A nanobody on the helical face of an HPt domain

The surface covered by this nanobody is a largely helical patch on an HPt domain-containing protein from Nitrospira. Leucine, methionine and phenylalanine side chains lie there alongside small residues, several acidic groups and arginine.

The target sequence is: MSEYAAILDLPAALNRLDGDKELFLTLAGMFLERTVQDIVSIRAALDAHDLPRLAKEAHRLKGSAMEFCAAPMVEAAKQLEHSARSGVANDMSVLYGTMQQELDRLTTALEAIIHTGFPE

The starting nanobody is: QVQLVESGGGLVQAGGSLRLSCAASGSISNAGNMGWYRQAPGKQRDFLAVIFSIGLTIYADSVKGRFTISRDNAKNTAYLQMNSLKVEDTAVYYCAAFELVDGLKRYWGQGTQVTVSS

Residues are numbered sequentially along each chain, not by an antibody scheme. All structures and effects on binding described here are computed predictions, not laboratory measurements.

At the outset, the binder rests its CDR2 loop on target residues from L25 to E33 and on I114. Its CDR3 loop meets target L23, T26 and M30, and its framework residue F47 lies against target E22. Each step makes one substitution in the working design, the best binder so far.

The first step is L104Y, at a CDR3 leucine that touches target L23. Think of L104Y as a downgrade to predicted binding. The variant has no reliable placement on the target, so poor accommodation of the larger ring is only a guess. L104 stays.

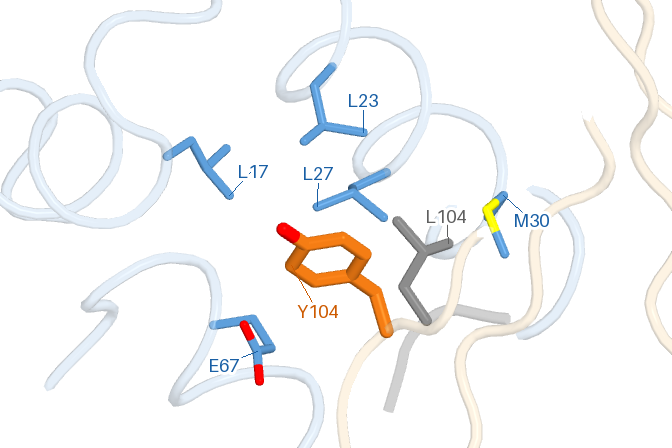
L104Y near target L17, L23, L27, M30 and E67, with the old side chain gray, the new one orange and target residues blue. Dashes in these pictures mark polar contacts in a single prediction; the description keeps to bonds found in a majority of the models.

I58R puts a long, positive side chain in place of a CDR2 isoleucine lying against target L25. The predicted verdict on I58R is greatly reduced binding. No dependable complex emerges, but a charge is plausibly a poor partner for leucine. I58 is kept.

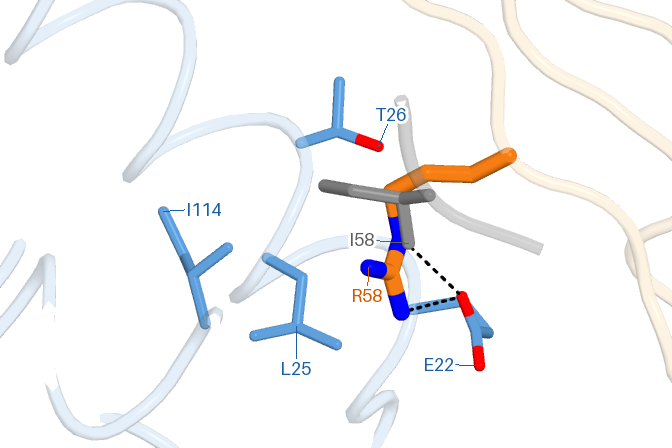
I58R with target E22, L25, T26 and I114.

L104P returns to the binder leucine beside target L23. In the model, this substitution strongly disfavors binding, and it is dropped. Its contacts are uncertain, though proline's short reach and rigid backbone could both unsettle the loop.

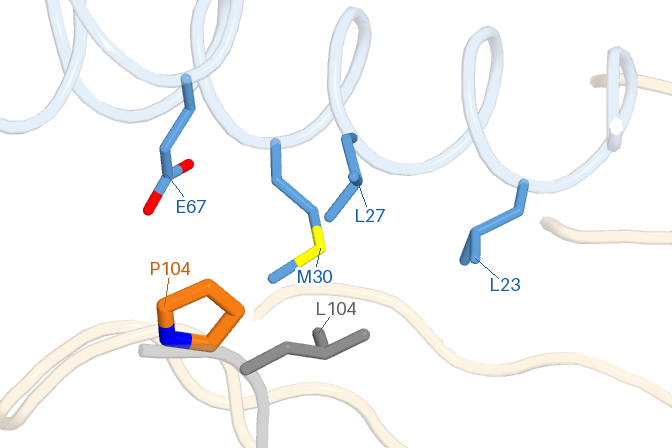
L104P laid onto the earlier pose, with target L23, L27, M30 and E67.

L100V shortens a CDR3 leucine that only grazes target M30 and R34. Predicted engagement of the target wanes sharply, so L100 remains. The variant cannot be placed with confidence, and the leucine's faint contacts do not explain so large a loss.

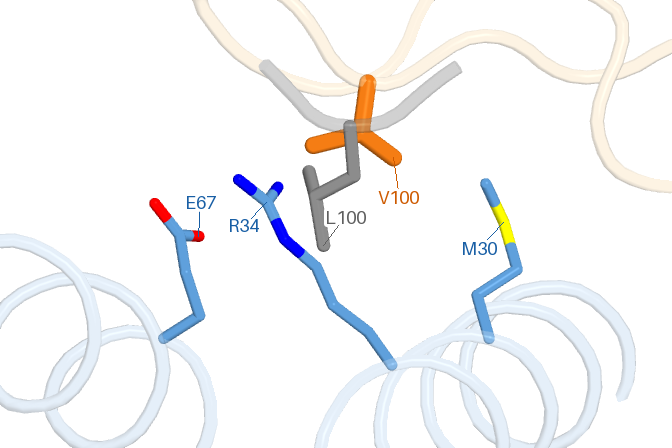
L100V with target M30, R34 and E67.

F52L replaces a CDR2 ring spread across target T26, G29, M30 and E33. The computed result for F52L is tighter binding, and it enters the working design. The leucine sits on T26 and G29, and the binder shifts. Binder N33 now meets target M30, binder I58 reaches target E22, and binder F98 reaches target L23, while binder S53 loses its backbone hydrogen bond to target E33. The smaller side chain may let its neighbors settle closer to the helix.

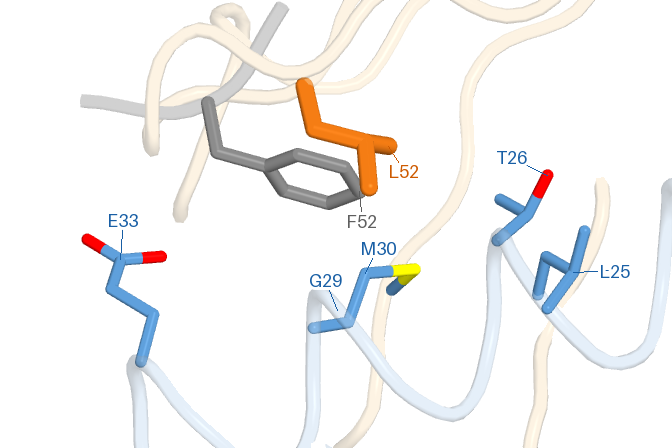
F52L with target L25, T26, G29, M30 and E33.

V101D introduces an acid at a CDR3 valine whose backbone hydrogen-bonds to target R34 and S64. Set against the working design, the variant comes out ahead in predicted affinity, and it is carried forward. D101 keeps the backbone bond to R34 and forms a salt bridge with target R60. Elsewhere, binder Y37 gains a hydrogen bond to target D20, and binder D102 loses its contacts with target R60 and S64. The pairing of opposite charges is the likely source of the gain.

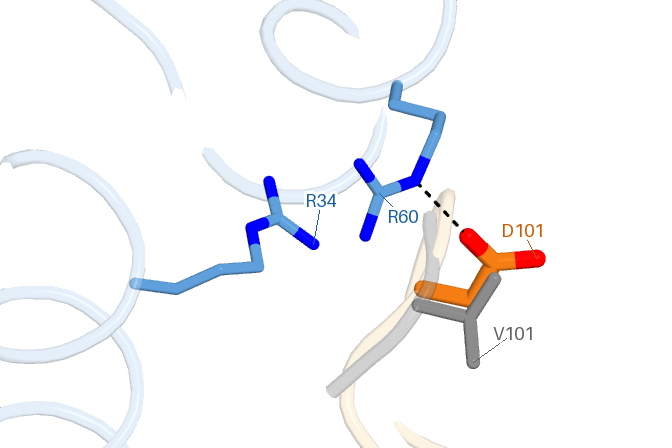
V101D with target R34 and R60.

I58Q places a polar amide where the binder's isoleucine now rests on target E22 and L25. Think of I58Q as a large downgrade to modelled binding. The glutamine hardly reaches either residue, which suggests, as arginine does, that this position needs a nonpolar side chain. Isoleucine stays.

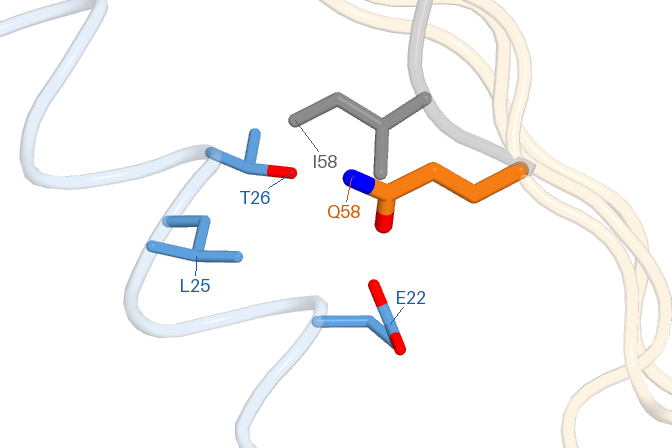
I58Q with target E22, L25 and T26.

F98Y adds a hydroxyl to the CDR3 ring that contacts target L23 and M30. The computed verdict is essentially unchanged binding, and F98 is retained. Tyrosine keeps both contacts and also touches target T26, while the bond from binder Y37 to target D20 disappears. The ring common to both residues seems to do the work.

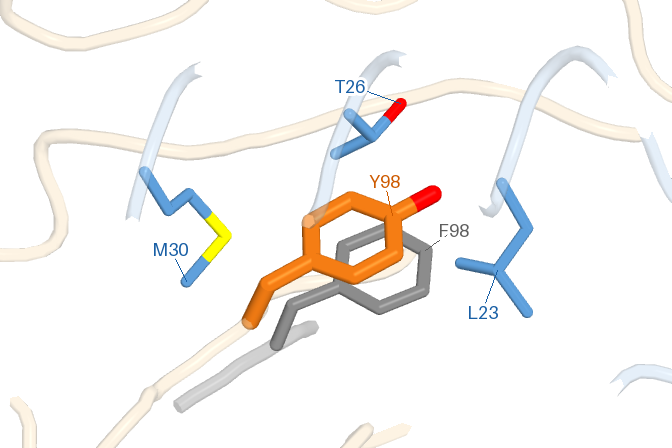
F98Y with target L23, T26 and M30.

L100Y enlarges a binder leucine that by now nestles among target L27, M30, F31 and S64, with a backbone hydrogen bond to R34. The substitution is predicted to disfavor binding strongly and is set aside. Tyrosine keeps L27, S64 and the R34 bond, touches target E67 and hydrogen-bonds to the backbone of S64, but it leaves M30 and F31. Binder Y37, D101 and L104 lose hydrogen bonds to target D20, R34 and E67, respectively. Taken with the valine result, this suggests a hydrophobic recess that fits leucine closely.

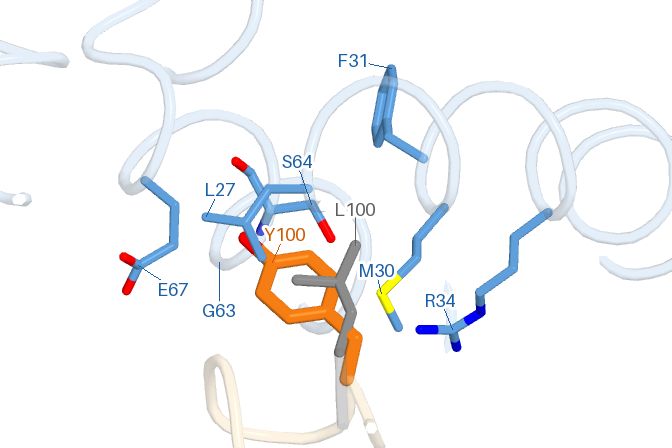
L100Y with target L27, M30, F31, R34, S64 and E67.

L104K brings a positive charge to a binder position that now lies on target L27 and E67 and bonds to E67 through its backbone. Modelled engagement of the target falls steeply, and leucine is kept. The lysine touches target L17 and L27 and forms a salt bridge with E67, while binder D101 gains one with target R34. However, binder Y37, I58 and F98 part from target D20, E22 and L23. The new ion pairs apparently cannot repay the disturbance at that end of the patch.

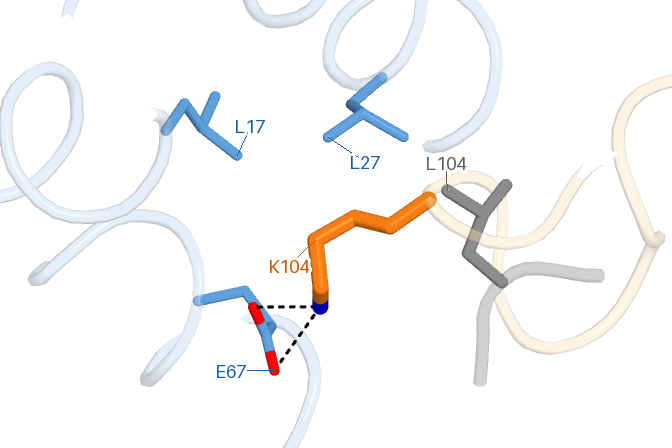
L104K with target L17, L27 and E67, the old binder laid onto the new pose.

F98E exchanges the binder's ring on target L23 and M30 for a carboxylate. The computation gives much weaker binding, so F98 stays. There is no trustworthy pose to inspect, but since tyrosine is tolerated, the probable cost lies in losing the ring and setting a charge against nonpolar side chains.

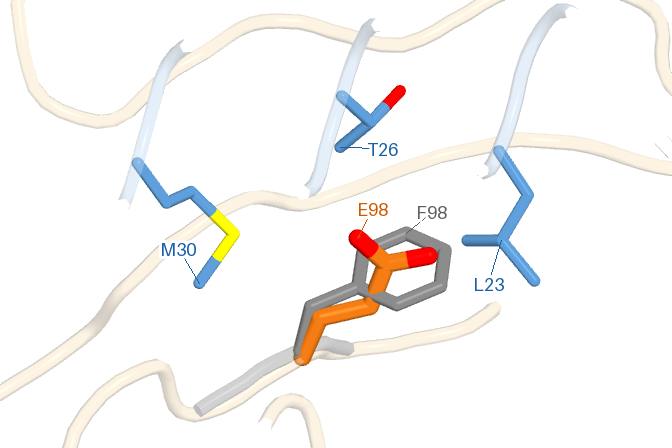
F98E laid onto the earlier pose, with target L23, T26 and M30.

I58L moves the branch point of the binder side chain on target E22 and L25. Its predicted affinity comes out about even with that of the working design, which keeps isoleucine. Leucine holds L25 but not E22, and binder I54 picks up target G29. Given the arginine and glutamine results, hydrophobic contact with L25 appears to matter more than exact shape.

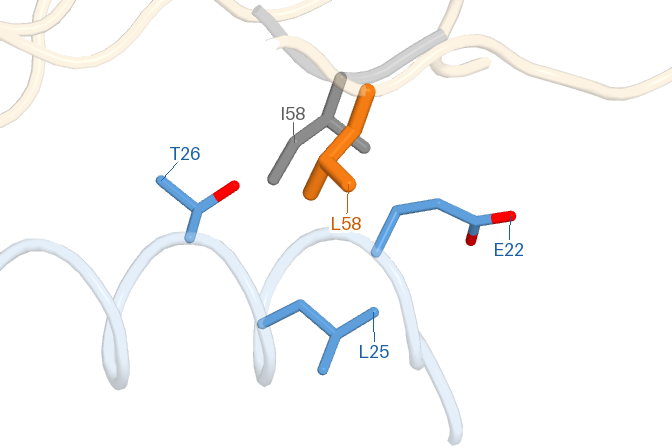
I58L with target E22, L25 and T26.

I54L makes the same exchange at a CDR2 residue leaning on target E33. Think of I54L as an upgrade to predicted binding, and one that joins the working design. L54 still leans on E33 and adds a backbone hydrogen bond to it. Moving the branch away from the main chain may let the backbone approach the carboxylate.

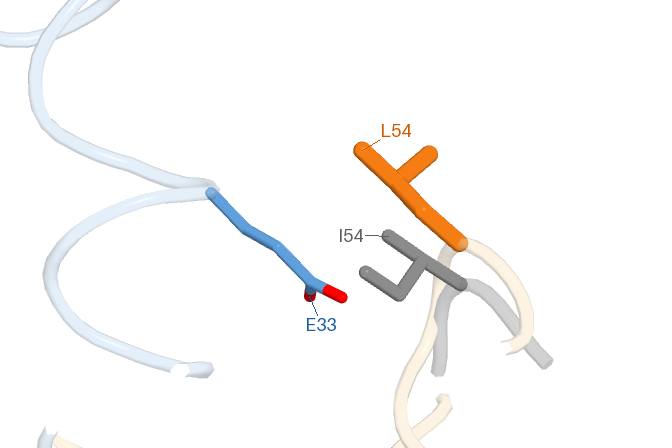
I54L with target E33.

G103I gives a bulky side chain to a CDR3 glycine that just brushes target G63, S64 and E67. The verdict on G103I is a large predicted loss of binding, and glycine remains. Isoleucine reaches target L27, and contacts with target E33 and R34 form elsewhere. Yet binder D101 loses its salt bridge with target R60, and binder L100 and Y37 lose target S64 and D20. Glycine's small size or backbone freedom probably lets the loop seat its neighbors.

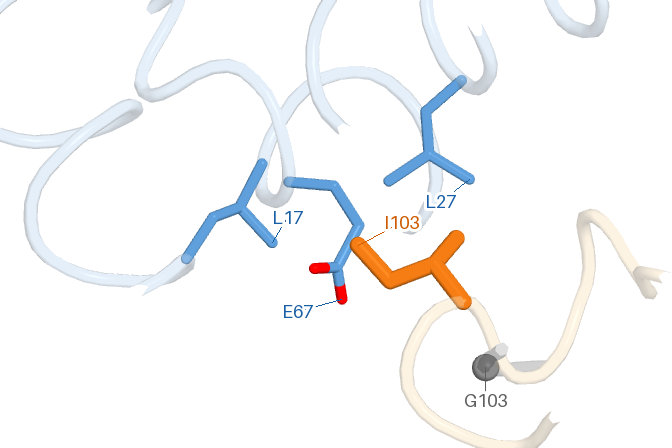
G103I with target L17, L27 and E67, the old binder laid onto the new pose.

L52A trims the CDR2 leucine, which at this stage covers target G29, M30 and E33. This substitution strongly disfavors modelled binding and is not adopted. Alanine makes no lasting contact, binder L54 loses its hold on target E33, and binder F98 leaves target T26. Despite some new contacts elsewhere, a methyl group seems too short to seat CDR2 on the helix.

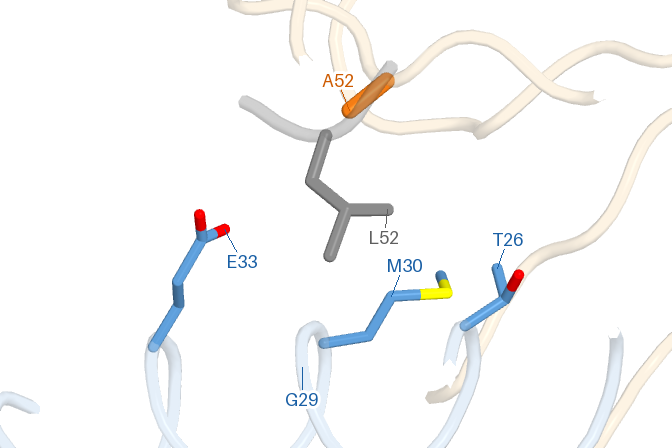
L52A with target T26, G29, M30 and E33.

L52P puts proline in place of the same leucine over target G29, M30 and E33. Predicted engagement of the target drops sharply, and L52 stays. Proline also finds no stable contact. Binder V50 and F98 leave target T26, and the backbone bond from binder L54 to target E33 is lost. Short reach is again the likely cause, perhaps compounded by backbone strain.

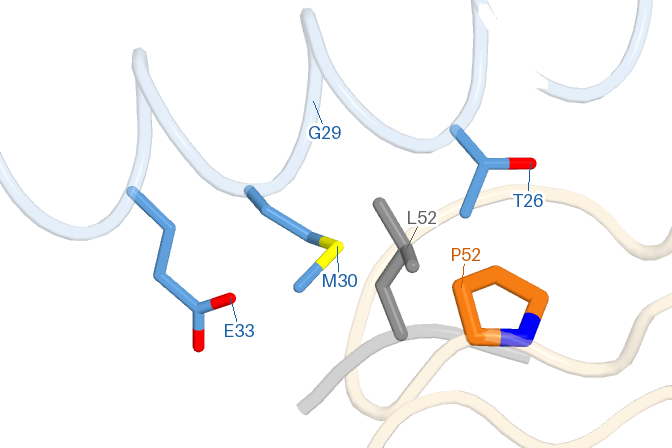
L52P with target T26, G29, M30 and E33.

The best design overall carries F52L, I54L and V101D. It is predicted to bind far better than the starting nanobody, with a confidently modelled interface.

Its sequence is: QVQLVESGGGLVQAGGSLRLSCAASGSISNAGNMGWYRQAPGKQRDFLAVILSLGLTIYADSVKGRFTISRDNAKNTAYLQMNSLKVEDTAVYYCAAFELDDGLKRYWGQGTQVTVSS

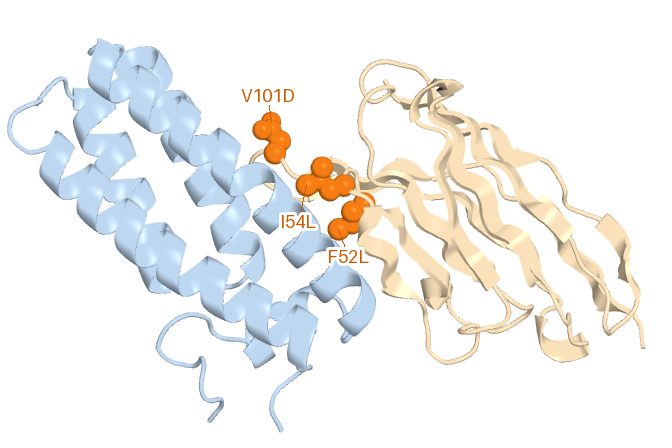
The whole final complex, with the target pale blue, the binder pale orange and the side chains changed by F52L, I54L and V101D as orange spheres.

Against this target, the predictions favor a closely fitted hydrophobic center with polar bonds around it. In the binder's CDR2, that means leucine at 52 over target G29 and M30, leucine at 54 with its backbone bonded to target E33, and isoleucine or leucine at 58 on target L25. In CDR3, it means an aromatic ring at 98 on target L23 and M30, leucine at 100 among target L27, M30 and F31, aspartate at 101 paired with target R60, glycine at 103, and leucine at 104 on target L27.

The predictions disfavor polar or charged replacements at binder position 58, an acid at 98, bulk at 103, and tyrosine, proline or lysine at 104. At 52 and 100, both the larger and the smaller side chains tried fall short of leucine. A new hydrogen bond or salt bridge is favored where it leaves the surrounding hydrophobic packing in place.